Q: The target is a MATH domain-containing protein from Brassiceae, possibly just one domain of it.

Target sequence: MIVAEVEVHQVIGTYDCSEESQCAYESQDSIDVNGFQVLPSQVKIVSCIFERHPDIAVGFRSKNQLLRKTSMNFLLNLIKTLCQSLQDLSTEDLEDTDIALTYLKDVGFEVDWLEWILDDVKEKKDKEQSSLVRLREMNDSLLKLKQKCSKLDALAKKDEAELSATRTPLSFYDVV

Starting binder, 64 residues: SDEEAEEFRDQIETYIEFIKQDSGGYVKLLKKYIKSQLGKELKEYAKTSPEFKKLLKEFEEAMA

In silico complex, binder last:
Amino acid sequence: MIVAEVEVHQVIGTYDCSEESQCAYESQDSIDVNGFQVLPSQVKIVSCIFERHPDIAVGFRSKNQLLRKTSMNFLLNLIKTLCQSLQDLSTEDLEDTDIALTYLKDVGFEVDWLEWILDDVKEKKDKEQSSLVRLREMNDSLLKLKQKCSKLDALAKKDEAELSATRTPLSFYDVV
Amino acid sequence: SDEEAEEFRDQIETYIEFIKQDSGGYVKLLKKYIKSQLGKELKEYAKTSPEFKKLLKEFEEAMA
């Protein structure tokens, strides 16, 4: 096991072409990071994943480059989904994430920590929904109370006006 | 951005080939996931890009 596995900062597609002559033309924007072909814009993120989880793909032994690239795309999309804010995540997004995670485990990726994160996100989503329901109920109650306060204020103003009128002194012409 | 569009195009092309090859028999499990990951965004890109409109057609044919 390579615990301190070094990064692969390969800017040029110089990786082993013994499989096929087509192992990414240098002009094809494909860079090898730990045996996965990625776009230059993806190198930082994929390298970071392997720095934090050096053994993530040890159990994934397929040499099929399309399957490897597809699997890396699933992993990157899964992580991107988990990084979204809770209000942008639907229940369907989380169910779809379970499907991708099941696939990754089946082909040999060590992604147990992502299962824990997914469970945590699901729990937070449930809490968010419960909180939204309670906030809506509290706002409805506040609205009803404000309406009652407005009615009482109007009644008090009416009684104040009636009291003021009652206290108005009679004039000479009212008495006579 | 141009980089996000390039990444998305590469992803679509990769998934189209993955579906066509069906290596290991995983396509049946993953078709729904792939469709949900791509469907809305691909349709949005296709509204303003002939390139993505062509990819949308290829994607729909592969998913059929």

How does this design sit?

A: Two binder helices lie against a mostly helical surface. The first runs from target L39 and S41 past K69 to L66 and T70. The second covers target F74, D96, I99 and Y103. All structures and effects of edits here are inferred by computer prediction, not measured.

Q: The starting design is the baseline. Which better describes a variant with E to D at position 6 and I to Q at position 34: a stronger binder or a weaker one?

A: A far weaker one, as predicted, with no reliable pose. Binder E6 only grazes target L39, while I34 rests on target F74. A polar amide may suit that ring poorly, but this trial cannot separate the edits.

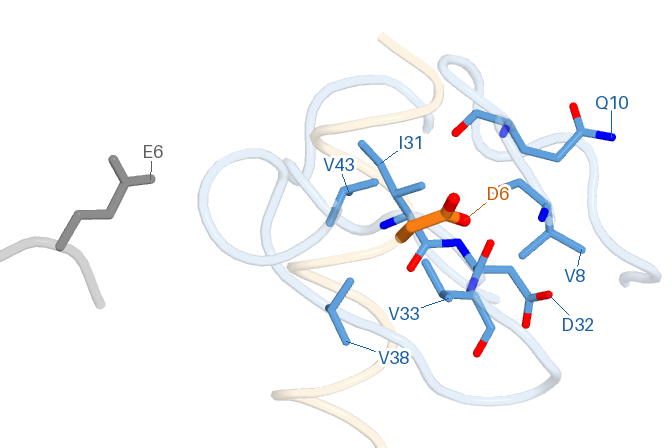
E6D near target I31, D32 and V33, with the old side chain gray, the new one orange and target residues blue. In every panel, a dashed line is a polar contact in that particular model; only those that persist from model to model count as bonds in the text.

Q: Are E to D at position 7 and Q to L at position 11 likely to make the binder stickier?

A: No, likely far less sticky, and no convincing pose emerges. Binder E7 hydrogen-bonds to target S41, and Q11 to target N77. Aspartate has less reach and leucine's side chain cannot hydrogen-bond, so either could contribute.

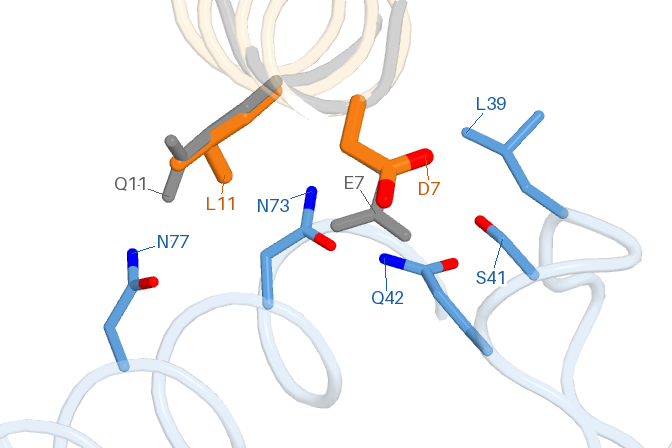
E7D and Q11L with target L39, S41 and N77.

Q: Do F to M at position 18 and Q to L at position 37 damage the interface?

A: Yes, binding likely suffers badly. Binder M18 keeps target T70 but trades L67 for L66, and L37 settles against target N77. Binder Y26 also loses its hydrogen bond to target D106. Giving up the ring at 18 may matter, though the edits are not separated.

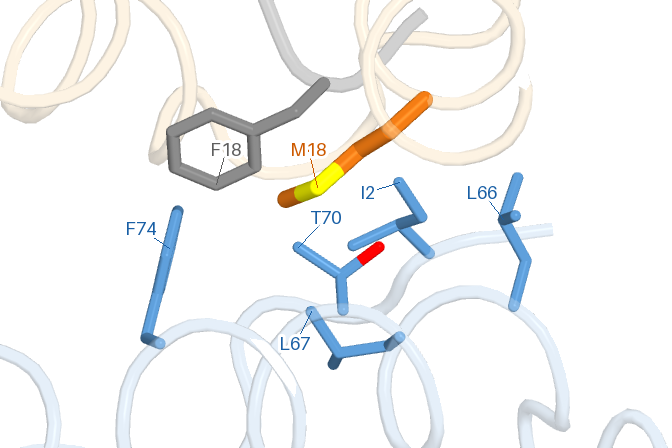
F18M with target L66, L67 and T70.

Q: If the baseline acquires Y to E at position 33, which way does binding move?

A: Sharply downward, most likely, leaving no dependable pose. Binder Y33 lies against target F74, D96 and A100. Glutamate removes the ring and brings a negative charge near D96, plausibly costing packing and adding repulsion.

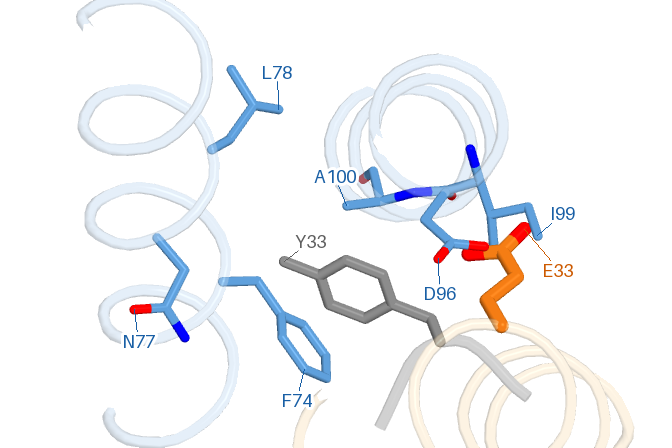
Y33E with target F74, D96 and A100.

Q: If we change E to N at position 6, do we lose affinity?

A: Yes, predicted affinity falls steeply, and the pose becomes uncertain. The faint contact of binder E6 with target L39 does not explain that. Both asparagine and aspartate favor helices less than glutamate does, which is one possible cause.

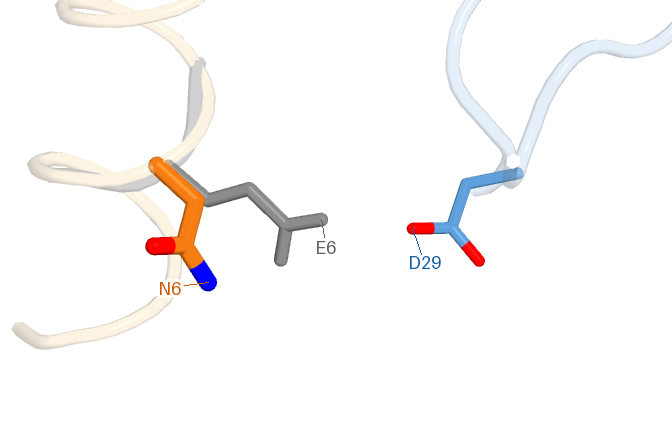
E6N with target D29.

Q: Does D to G at position 10 strengthen the binder's hold?

A: No, modelled binding gets far weaker. Binder D10 touches target L39 and forms a salt bridge with K69; glycine keeps neither. The pose shifts, and binder T14 leaves target T70. This position seems to need a side chain, and glycine may also loosen the helix.

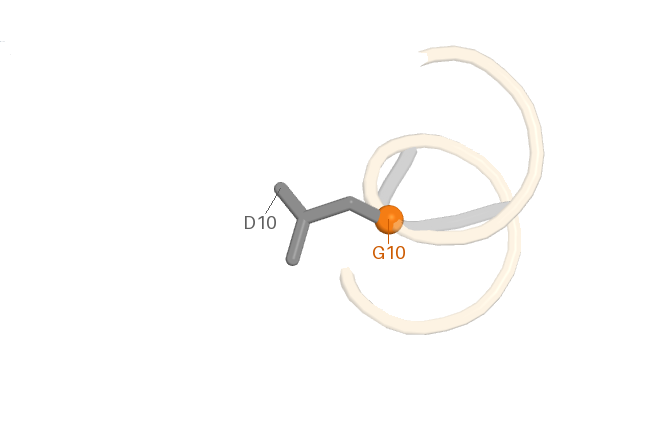
D10G, with no target residue near enough to draw.

Q: With L to I at position 30, is the binder stronger or weaker?

A: Weaker, by prediction. Binder I30 still touches target F74 and Y103, but I34 loses F74 and S23 loses its hydrogen bond to target N64. New contacts elsewhere apparently do not compensate. Isoleucine branches nearer the backbone, which may disturb the fit.

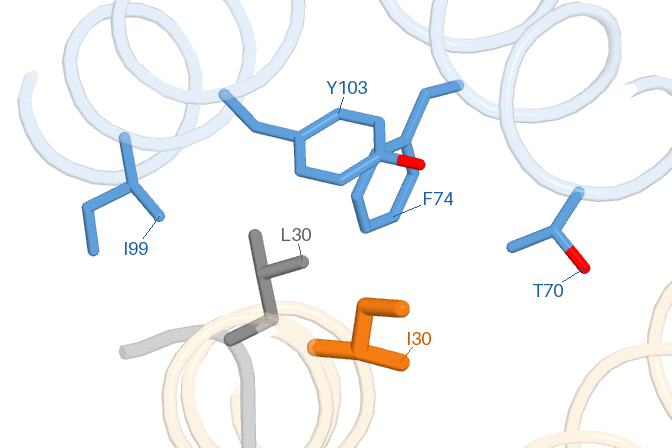
L30I with target F74 and Y103.

Q: Is Y to F at position 33 likely to make it stickier?

A: No, likely about unchanged, so the baseline stays. Binder F33 keeps target F74, D96 and A100 and adds N77, L78 and T97, while binder F18 loses target L67. The hydroxyl seems dispensable in this design as long as the ring remains.

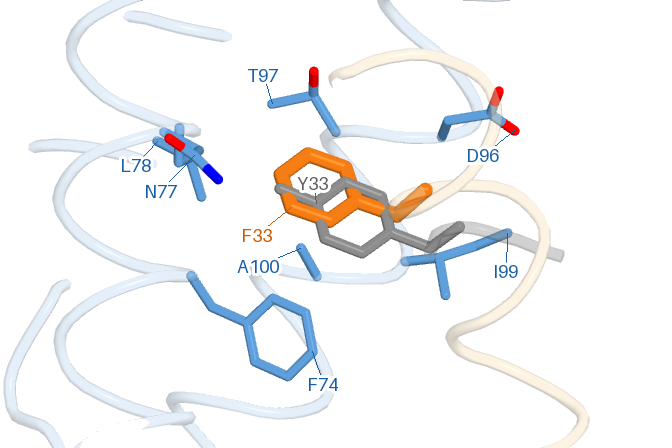
Y33F with target F74, N77, L78 and A100.

Q: Do D to Y at position 10 and L to F at position 38 harm the interface?

A: No, they likely benefit binding, and both enter the baseline. Binder Y10 replaces the salt bridge to target K69 with packing and a hydrogen bond, and still touches L39. F38 reaches target N77, where leucine had no lasting contact. The pose shifts, with binder Y33 replacing Y15 as a hydrogen-bond partner of target N77. The larger rings may cover more surface, but neither earns the credit alone.

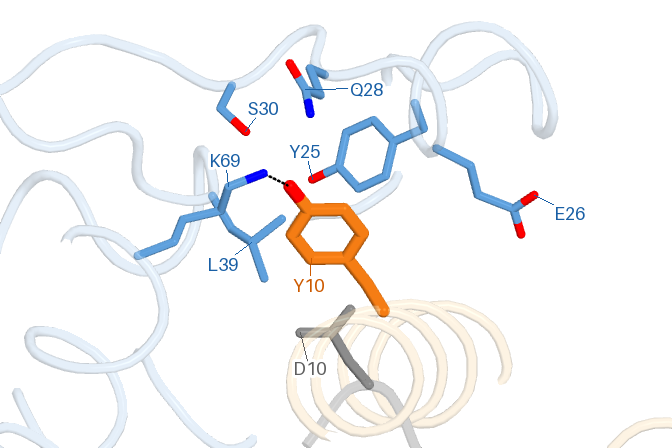
D10Y with target Q28, L39 and K69.

Q: Suppose this new baseline acquires Y to M at position 26. Where does binding go?

A: Upward, most likely, and M26 is carried forward. Binder Y26 touches target Y103, D106 and V107, hydrogen-bonding to D106; methionine instead lies against T102 and Y103. Binder F18 now reaches target F74 and Y103, and binder Q37 bonds to target T81. A slimmer, flexible side chain may let the helices settle more snugly.

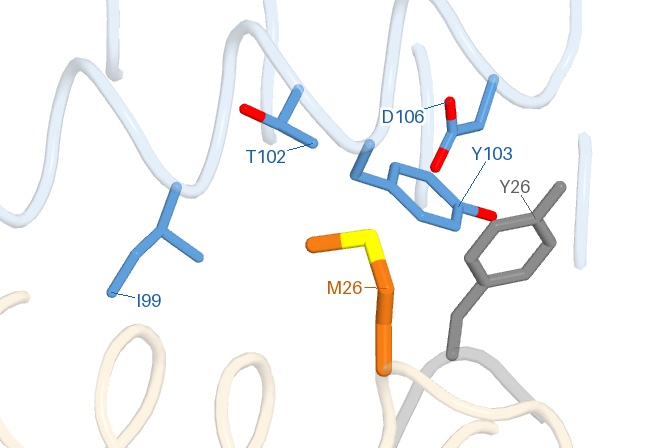
Y26M with target T102, Y103 and D106.

Q: Do Q to I at position 21 and Y to M at position 33 cost affinity?

A: Yes, predicted affinity falls. Binder I21 keeps target L66 and adds V11. M33 preserves the packing and adds target I99, but cannot keep tyrosine's hydrogen bond to N77. Binder Q37 also loses its bond to target T81. Losing the ring is a plausible cause, though I21 may contribute.

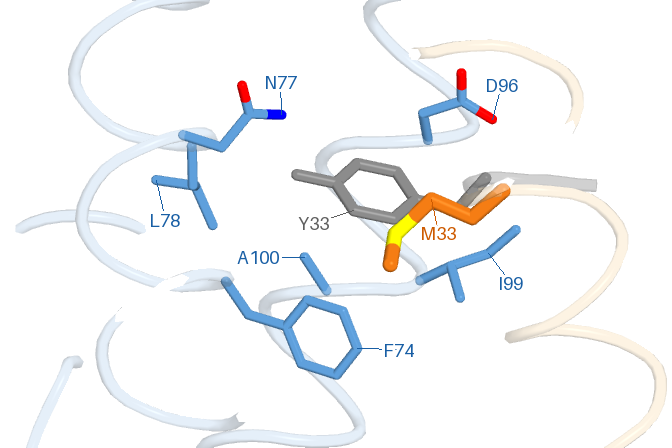
Y33M with target F74, N77 and I99.

Q: Do Y to L at position 33 and Q to R at position 37 tighten the hold?

A: No, computed binding gets much weaker. Binder L33 retains target D96 and gains I99, but loses F74, A100 and N77. Binder Q37 hydrogen-bonds to target N77, T81, D93 and D96; arginine keeps only the T81 bond, with no salt bridge despite the nearby acids. Either loss could matter.

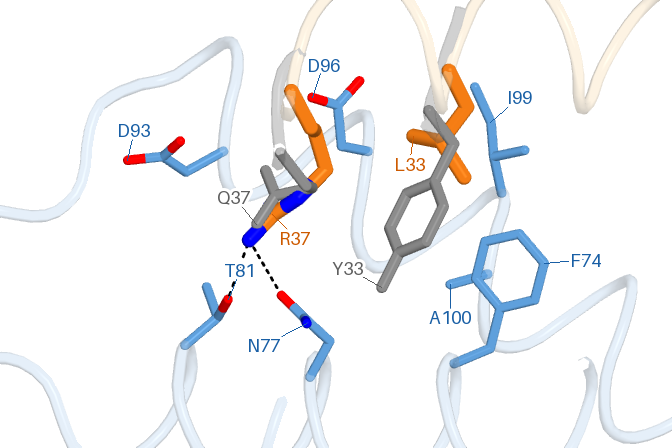
Q37R and Y33L with target F74, N77, T81 and D96.

Q: Does M to K at position 26 give a stronger binder or a weaker one?

A: Neither; it is predicted to bind about equally, and M26 stays. Binder K26 gives up packing on target T102 and Y103 for a salt bridge with D106. The exchange seems to balance, and both side chains are long and unbranched.

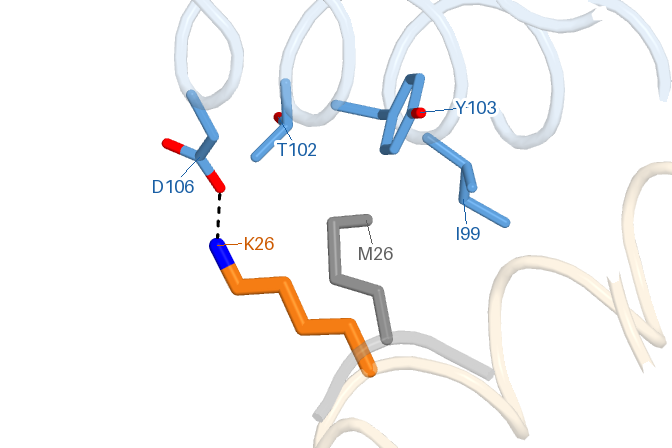
M26K with target T102, Y103 and D106.

Q: Would Y to F at position 15 make the binder stickier?

A: No, likely less sticky. Binder F15 touches the same target residues, T70, N73 and F74, although binder F18 loses target L67. The hydroxyl has no steady hydrogen bond to the target in this baseline, so the contacts say little about why it helps.

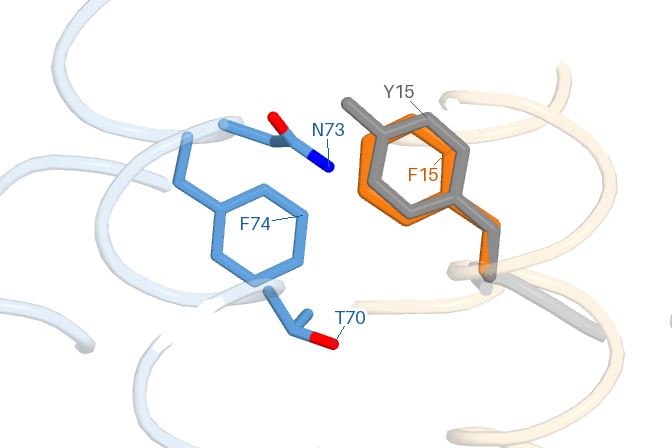
Y15F with target T70, N73 and F74.

Q: Can you tell whether F to D at position 18 damages the interface?

A: Yes, binding likely suffers severely, with no trustworthy pose. Binder F18 nestles among target L66, L67, T70, F74 and Y103. Aspartate is probably too small to fill that largely hydrophobic patch, and burying its charge would be costly.

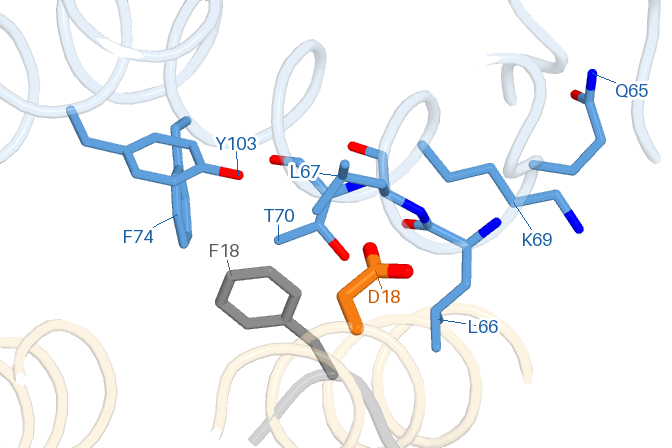
F18D with target L66, L67, F74 and Y103.

Q: With E to D at position 7 and M to I at position 26, which way does binding move?

A: Downward, most likely. Binder D7 keeps its contacts with target L39 and S41. I26 keeps target Y103 but loses T102, and binder F18 loses target Y103. The visible losses point toward the shorter, branched isoleucine, but D7 cannot be ruled out.

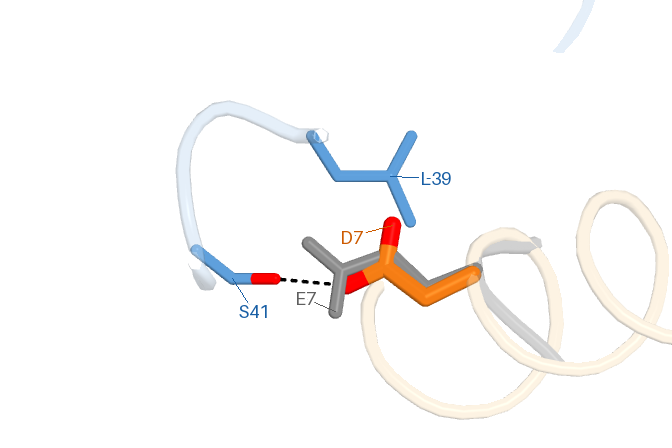
E7D with target L39 and S41.

Q: If we change L to F at position 30, do we lose affinity?

A: Yes, predicted affinity drops sharply. Binder F30 still meets target F74 and Y103, but binder F18 loses F74, and Y10 loses target Q28 and its bond to K69. The extra bulk may push neighbors out of place. Together with isoleucine, this suggests that leucine's particular shape matters.

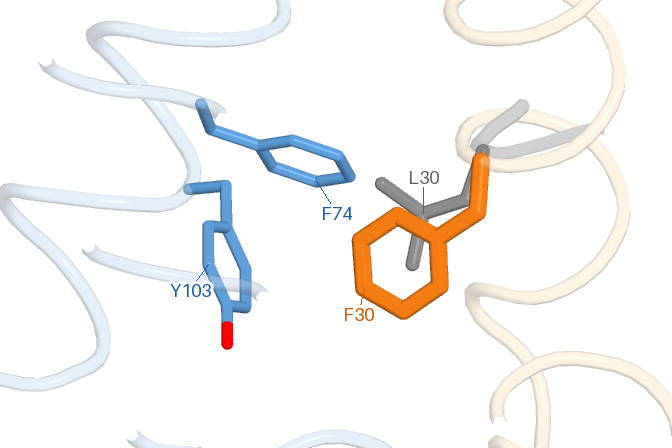
L30F with target F74 and Y103.

Q: Which design is best overall?

A: The one carrying D to Y at position 10, L to F at position 38 and Y to M at position 26. It is predicted to bind far better than the start, with a confidently modelled interface.

Its sequence: SDEEAEEFRYQIETYIEFIKQDSGGMVKLLKKYIKSQFGKELKEYAKTSPEFKKLLKEFEEAMA

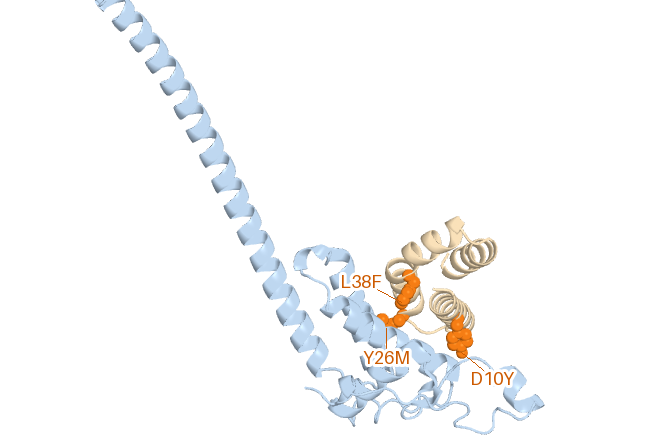
The final complex, with the target pale blue, the binder pale orange and the changed side chains as orange spheres.

Q: What does this target want from a binder?

A: The predictions favor a closely fitted hydrophobic center around target F74 and Y103. On the binder, that means phenylalanine at 18, leucine at 30, tyrosine at 15 and an aromatic ring at 33. Position 26 suits a long, flexible side chain, either methionine against target T102 and Y103 or lysine paired with D106.

Around that center, they favor binder Y10 at target L39 and K69 together with binder F38 at target N77, a gain seen only as a pair. Binder E7 and Q37 supply hydrogen bonds, though neither is changed alone.

They disfavor acids at binder positions 18 and 33, glycine at 10, asparagine at 6, phenylalanine at 15, and extra bulk or branching near the backbone at 30.